Scientist: The target is L-2-amino-thiazoline-4-carboxylic acid hydrolase from the TACK group, or possibly one domain of it: MGGKRIEVEEIPVEKKWRRLLNVCMDYYHTWREVVKEEFGYEKANELEIKWGKKLGEKTAEIYRKVGWIKPDDLSSLAKALVISMRILNEDCEALEEDKNKIRIVHYHCPEYDEYEKRGVPGGCMNKCFAWYVATIQGINPQIKVEFSKTFPKDGVCEITMHMKR

The starting design is an 83-residue minibinder: MKVFYFDVEDYGSMETARQAFLDFLKEAAEEAEEEGNLEEAEELEELIEAYQQDVKDNYARFNMGSIGYYISEARDILEKHDN

This is the structural model for those sequences.
């Protein structure tokens, strides 16, 4: 006999999802801390921006391939963005002012809390701003992106997408 | 009202992002002065000085959240003086 199997109980999908979120958080921040320790805060900030840009470019590619997005339909893009962020346990929604202007409001973001706990408040925006712009403009480069509110000053983060008239 | 928009070139580095926003502030202050909105221009010039000093004093820790803070401050000034 090659060994005795250890019985491991299965856990529900929701618990797997919440555990996976924590694992992803730890994976990212462990790397970020290694970069900071080896090269300093400035290099860590720079690499976070590049990381966010690369991920946003990939996100836009995925959105186009799966057919979720119509480039001239701001609402379809907003829905995809909100779904993507809610998968990451972000408390957010999209508010349409008209077909050419949509705000995405984050009422609570686990990433913001994590950066604050780690002593770098607002550091999440290095990757978040880059990701948002790269994703949105990867779908339609004519969409203008505004970051009109942020948690430290405003108690929410608000991203506004504008189509040109 | 003048709005600062990020685009793909602005998020290329901390340096490019900092410069893009500084350029926006300077343009906004110049436009306010040319239009005779001298109080707005003065408030924007004060914000420019605070922004540049903060970048200098906190260079290593200055991040996109820092820029976001000043974007919101600039928006408050611009909205205050918007007809």
């Amino acid at each position: 006999m090659g060994g005795k199997r250890i019985e491991v109980e299965e856990i529900p999908v929701e618990k797997k999802w919440r555990r996976l979120l924590n694992v992803c958080m730890d994976y990212y921040h462990t790397w970020r801390e290694v970069v900071k320790e080896e090269f300093g805060y400035e290099k860590a900030n720079e690499l976070e921006i590049k990381w966010g840009k690369k991920l946003g470019e990939k996100t836009a590619e995925i959105y186009r391939k799966v057919g979720w997005i119509k480039p001239d339909d701001l609402s379809s893009l907003a829905k995809a963005l909100v779904i993507s962020m809610r998968i990451l346990n972000e408390d957010c929604e999209a508010l349409e002012e008209d077909k050419n202007k949509i705000r995405i409001v984050h009422y609570h973001c686990p990433e913001y809390d994590e950066y604050e706990k780690r002593g770098v408040p607002g550091g999440c925006m290095n990757k978040c701003f880059a990701w948002y712009v790269a994703t949105i403009q990867g779908i339609n480069p004519q969409i203008k992106v505004e970051f009109s509110k942020t948690f430290p000053k405003d108690g929410v983060c608000e991203i506004t997408m504008h189509m040109k008239r | 009202m003048k709005v600062f928009y990020f685009d793909v070139e602005d998020y290329g580095s901390m340096e490019t992002a900092r410069q893009a926003f500084l350029d926006f502030l300077k343009e906004a202050a110049e436009e306010a002065e040319e239009e005779g909105n001298l109080e707005e221009a003065e408030e924007l010039e004060e914000l420019i000085e605070a922004y540049q000093q903060d970048v200098k004093d906190n260079y290593a820790r200055f991040n996109m959240g820092s820029i976001g803070y000043y974007i919101s401050e600039a928006r408050d000034i611009l909205e205050k003086h918007d007809n």

How does it sit?

Colleague: The structures and binding effects here are computed estimates, not measurements. The binder's Y5 and F6 lie along the target's K144–F147 strand, while Y11 and M64 cover a hydrophobic patch including target I49, F129 and V133. Binder residues 59–62 meet target Y41, E42 and N45, and E73 and D76, in the binder's fourth helix, form salt bridges with target K153.

Scientist: Binder G68, in the fourth helix, grazes target F129 and T150. How would you summarise the effect of G68K?

Colleague: Sharply reduced predicted binding, with no reliable pose. Glycine probably lets the helix approach too closely to leave room for lysine.

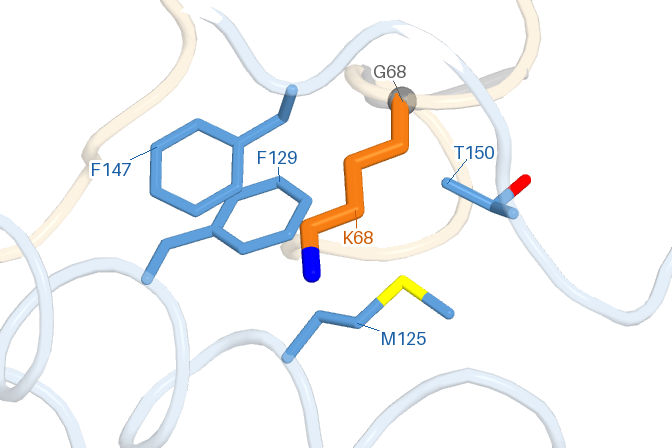
G68K overlaid on the earlier pose near target F129 and T150, with the old side chain gray, the new one orange and target residues blue. These views use one predicted model apiece and draw its polar contacts as dashes; the text follows the consensus of the predictions, so the two can differ.

Scientist: Binder loop residue S13 brushes target I49. Is binding lower or higher after S13L?

Colleague: Neither; it is predicted to be essentially the same. Leucine rests against target E46, but hydrogen bonds to target H162 and Q137 disappear elsewhere, perhaps offsetting any gain. S13 stays.

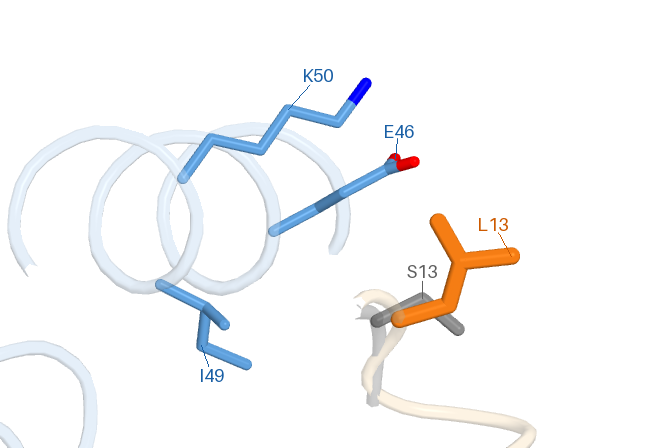
S13L beside target E46, I49 and K50.

Scientist: Binder S72, in the fourth helix, sits against target K153 and hydrogen-bonds to D154. Is binding preserved with S72D?

Colleague: No, predicted binding drops steeply, and the pose becomes uncertain. Aspartate is larger than serine and would bring negative charge close to D154.

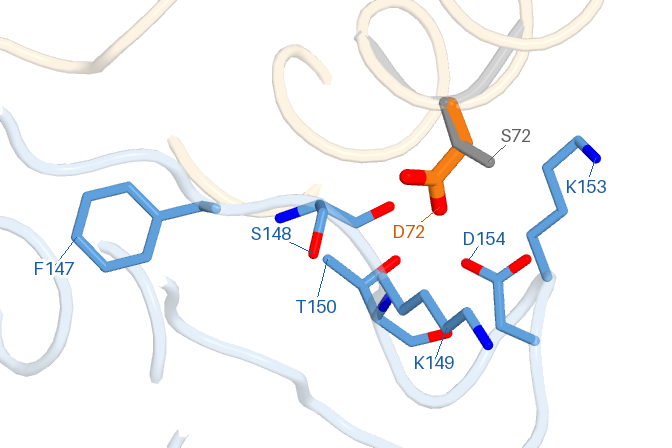
S72D overlaid on the earlier pose near target K153 and D154.

Scientist: Binder loop residue F62 hydrogen-bonds to target N45 through its backbone. What happens to affinity with F62L?

Colleague: Predicted affinity falls a long way, and no pose is dependable. A backbone bond doesn't explain that, though the ring may support the loop's shape.

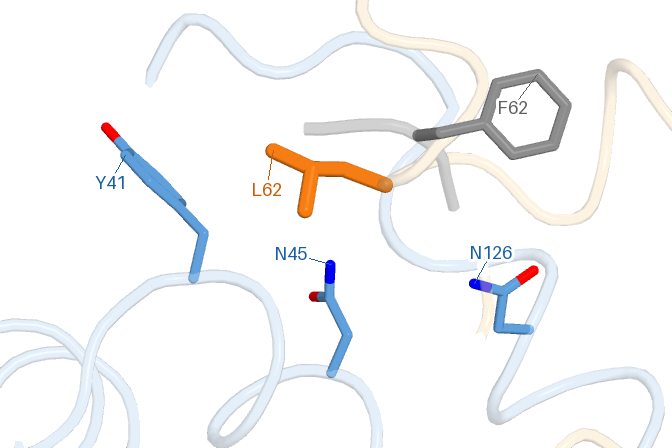
F62L near target Y41, N45 and N126.

Scientist: Binder Y5, in the N-terminal loop, lies on target K144, V145 and E146 and hydrogen-bonds to H162. What is the consequence of Y5F?

Colleague: Enhanced binding is predicted, making this variant the current lead. Phenylalanine gives up the hydrogen bond and packs against K144, E146 and H162. The ring apparently matters more than the hydroxyl.

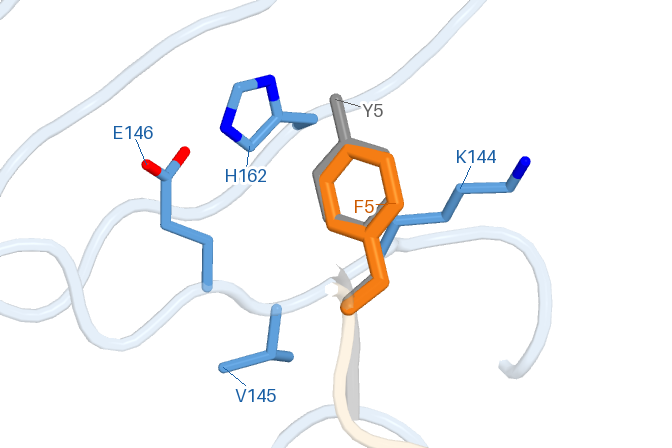
Y5F against target K144, V145, E146 and H162.

Scientist: Back at binder S72, beside target K153 and D154, does S72R make binding lower or higher?

Colleague: Much lower in the prediction, with no trustworthy pose. Since both charges fare badly, this spot probably needs serine's small size or its hydroxyl.

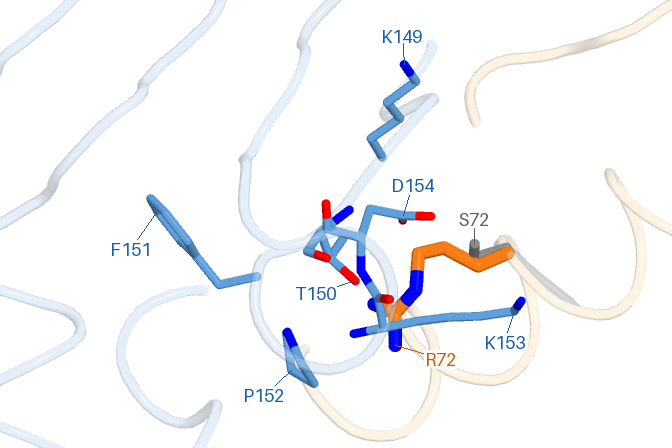
S72R overlaid on the earlier pose near target T150, K153 and D154.

Scientist: Binder G12, in the first helix, makes no lasting target contact. Does the G12N variant preserve binding?

Colleague: Binding is predicted to be preserved and improved, so G12N joins Y5F in the current lead. Asparagine hydrogen-bonds to target K53, plausibly giving that lysine a useful polar partner. Nearby, binder D7 gains a hydrogen bond to target Q137, F5 reaches V145, and Y11 replaces F6 against F129.

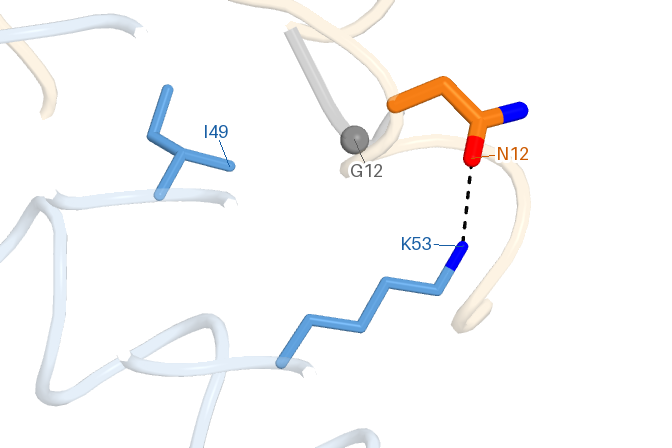
G12N near target I49 and K53.

Scientist: Binder F5 now covers target K144, V145, E146 and H162. What does F5L do to affinity?

Colleague: Predicted affinity falls sharply. Leucine keeps the other neighbours but loses V145, and binder S72 loses a hydrogen bond to target K153. A broad, flat ring seems to suit this strand better than a branched side chain.

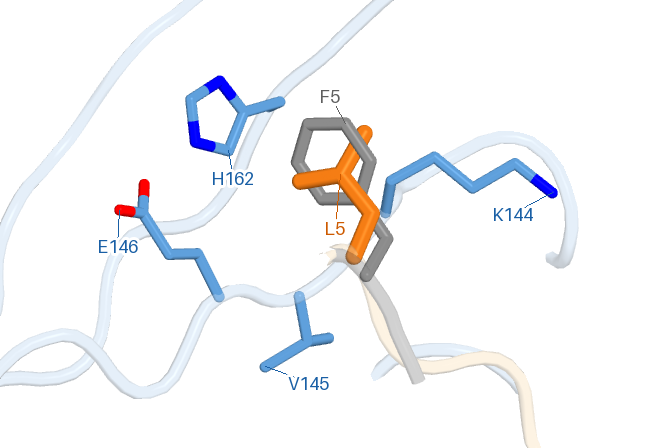
F5L against target K144, V145, E146 and H162.

Scientist: Binder A60, in the third helix, shares a backbone hydrogen bond with target E42. How would you sum up A60V?

Colleague: Greatly reduced predicted binding, without a convincing pose. Valine's branching may crowd the close backbone approach, and it suits helices less well than alanine.

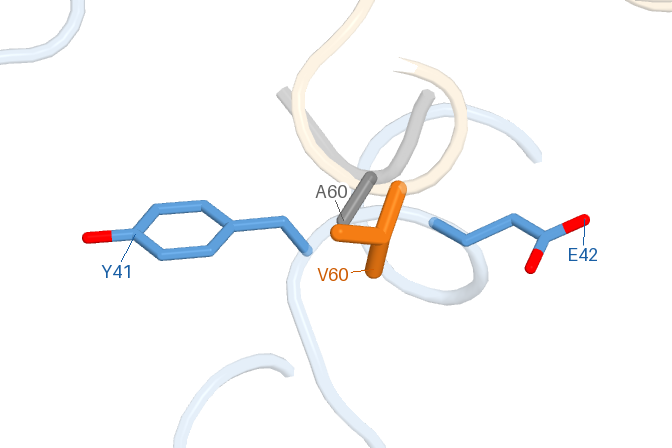
A60V overlaid on the earlier pose near target Y41 and E42.

Scientist: Binder loop residue N63 lightly touches target N45, V120 through G123, and N126. Is binding higher or lower with N63L?

Colleague: It is predicted to be far lower, and the placement is doubtful. Leucine may fit poorly in a niche lined with backbone and amide groups, which it cannot satisfy with side-chain hydrogen bonds.

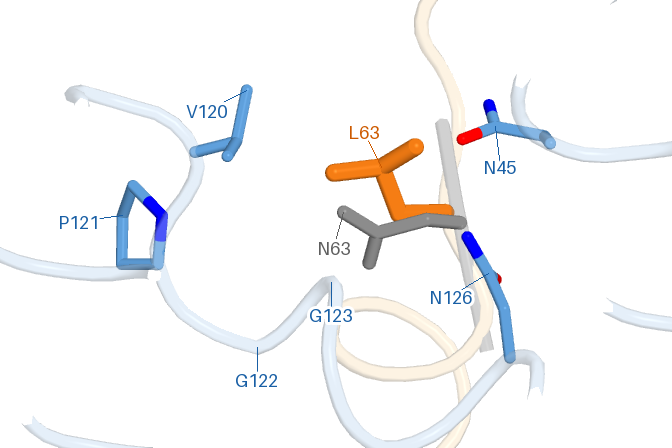
N63L overlaid on the earlier pose near target N45, P121, G122 and N126.

Scientist: Binder R61, in the third helix, both packs against and hydrogen-bonds to target Y41. Is binding maintained with R61S?

Colleague: No, a large reduction is predicted. Serine loses Y41 and only skims target V120. Hydrogen bonds from binder M14, A60 and S72 also vanish, suggesting that the long side chain helps seat the whole binder.

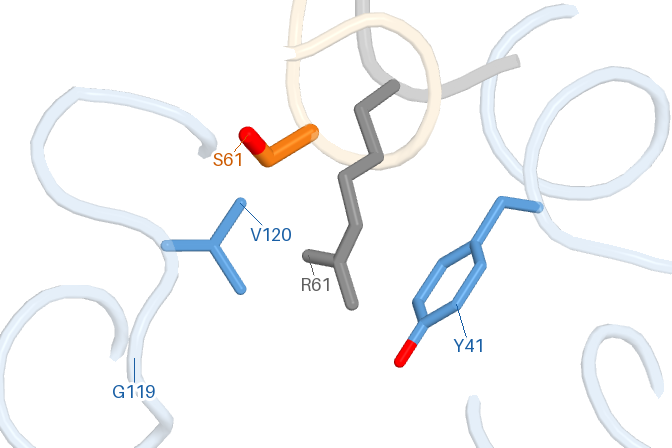
R61S near target Y41, G119 and V120.

Scientist: Binder Y11, in the first helix, nestles against target I49, F129, A130 and V133. What happens to affinity with Y11F?

Colleague: Predicted affinity rises, and the current lead takes on this swap. Phenylalanine keeps the same neighbours, probably without the cost of putting a hydroxyl in nonpolar surroundings. Binder F6 regains target F129, and the backbones of N12 and A60 gain hydrogen bonds to target K50 and N45, respectively.

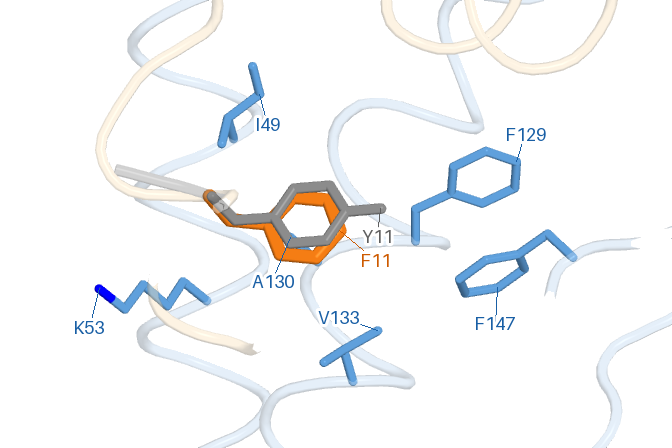
Y11F among target I49, F129, A130 and V133.

Scientist: Binder V8, in the first helix, touches target K53 and A134, with a backbone hydrogen bond to Q137. What is the effect of V8I?

Colleague: Unaltered predicted binding. Isoleucine keeps those contacts and adds target V133, apparently to little benefit. V8 stays.

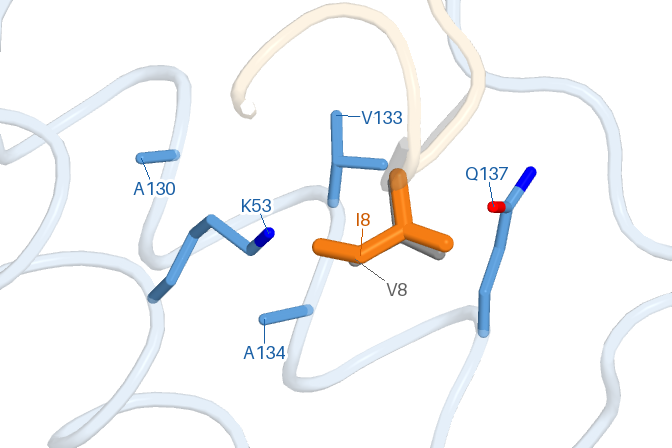
V8I near target K53, V133, A134 and Q137.

Scientist: Binder D76, in the fourth helix, forms a salt bridge with target K153. Does D76E lower or raise binding?

Colleague: Neither, as modelled, so D76 remains. Glutamate keeps the bridge and adds packing on K153, but approaches the like charge of target D154, which may cancel the benefit.

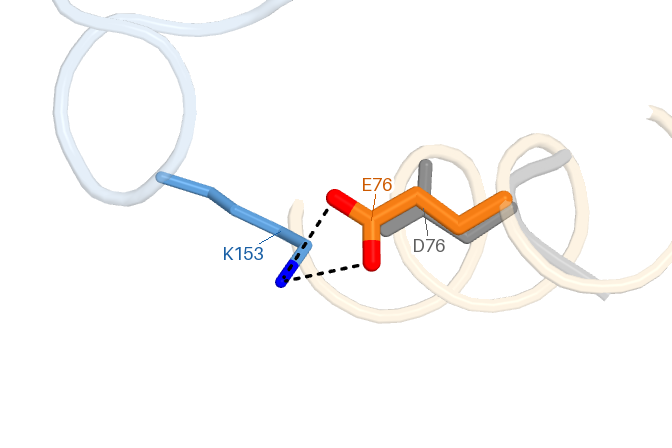
D76E beside target K153.

Scientist: Binder R61 rests on target Y41 and hydrogen-bonds to it and to the backbone of G119. Is binding preserved with R61K?

Colleague: Yes, it is predicted to be essentially preserved, though the current lead keeps arginine. Lysine loses the hydrogen bonds but still lies against Y41. Considering serine's result, length and perhaps positive charge seem more important than those bonds.

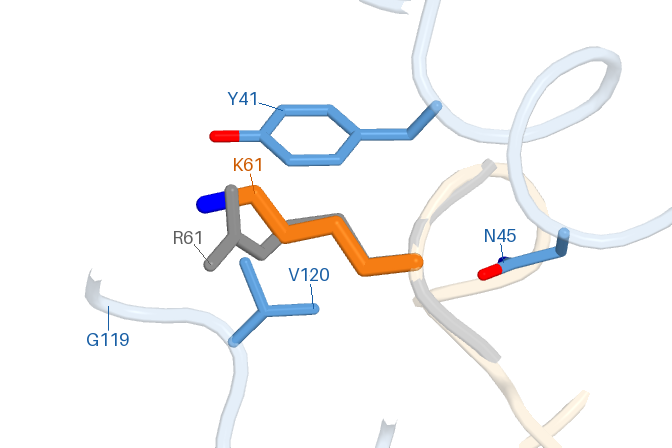
R61K near target Y41, N45, G119 and V120.

Scientist: Binder R75, in the fourth helix, leans on target S148. How does affinity respond to R75M?

Colleague: Predicted affinity holds steady. Methionine only brushes target E146 and S148, so arginine's contact probably contributes little. The swap isn't adopted.

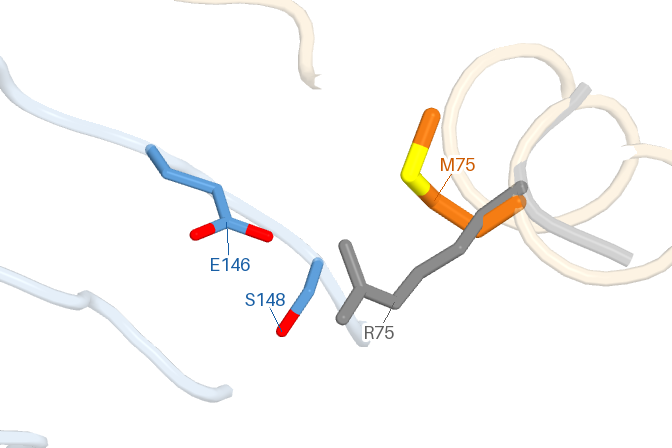
R75M near target E146 and S148.

Scientist: Binder E15, in the second helix, just grazes target E46. How would you summarise E15Q?

Colleague: Predicted binding is unchanged, and E15 stays. Glutamine grazes E46 too, probably from too far away for the lost charge to matter.

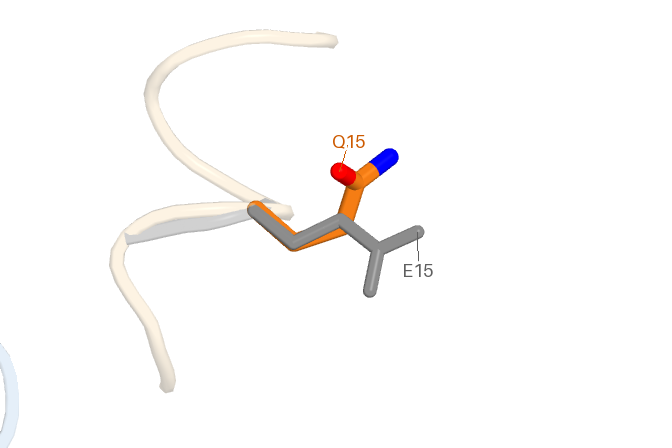
E15Q, with no target residue close enough to be drawn.

Scientist: Binder M64, in the fourth helix, contacts target I49, M125, N126 and F129, and its backbone hydrogen-bonds to N126. Is binding lower or higher after M64A?

Colleague: About the same in the prediction, so methionine is retained. Alanine loses I49 but keeps the rest, suggesting that backbone placement matters more here than side-chain length.

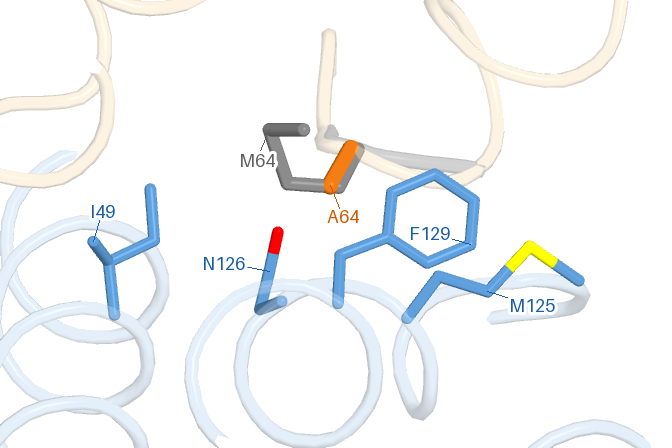
M64A near target I49, M125, N126 and F129.

Scientist: Which design comes out best overall?

Colleague: The Y5F/Y11F/G12N variant, with a confidently modelled interface and much better predicted binding than the start: MKVFFFDVEDFNSMETARQAFLDFLKEAAEEAEEEGNLEEAEELEELIEAYQQDVKDNYARFNMGSIGYYISEARDILEKHDN

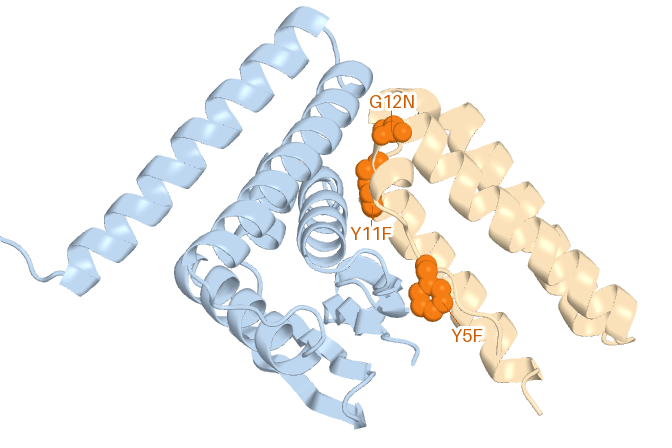
The final complex, with the target pale blue, the binder pale orange and the side chains that differ from the start as orange spheres.

Scientist: So what does this target want from a binder?

Colleague: The predictions favor phenylalanine over tyrosine at binder position 5, against the target's strand, and at 11, on the hydrophobic patch around target F129. They also favor asparagine at 12, facing target K53, and a long, basic side chain at 61, against target Y41.

They favor keeping A60, G68 and S72 small, and leaving F62 and N63 in the loop. Either acidic residue at 76 can pair with target K153, while positions 8, 13, 15, 64 and 75 tolerate the swaps tried. The changes predicted to be worth avoiding are leucine at 5, 62 or 63, valine at 60, serine at 61, and larger, charged side chains at 68 or 72.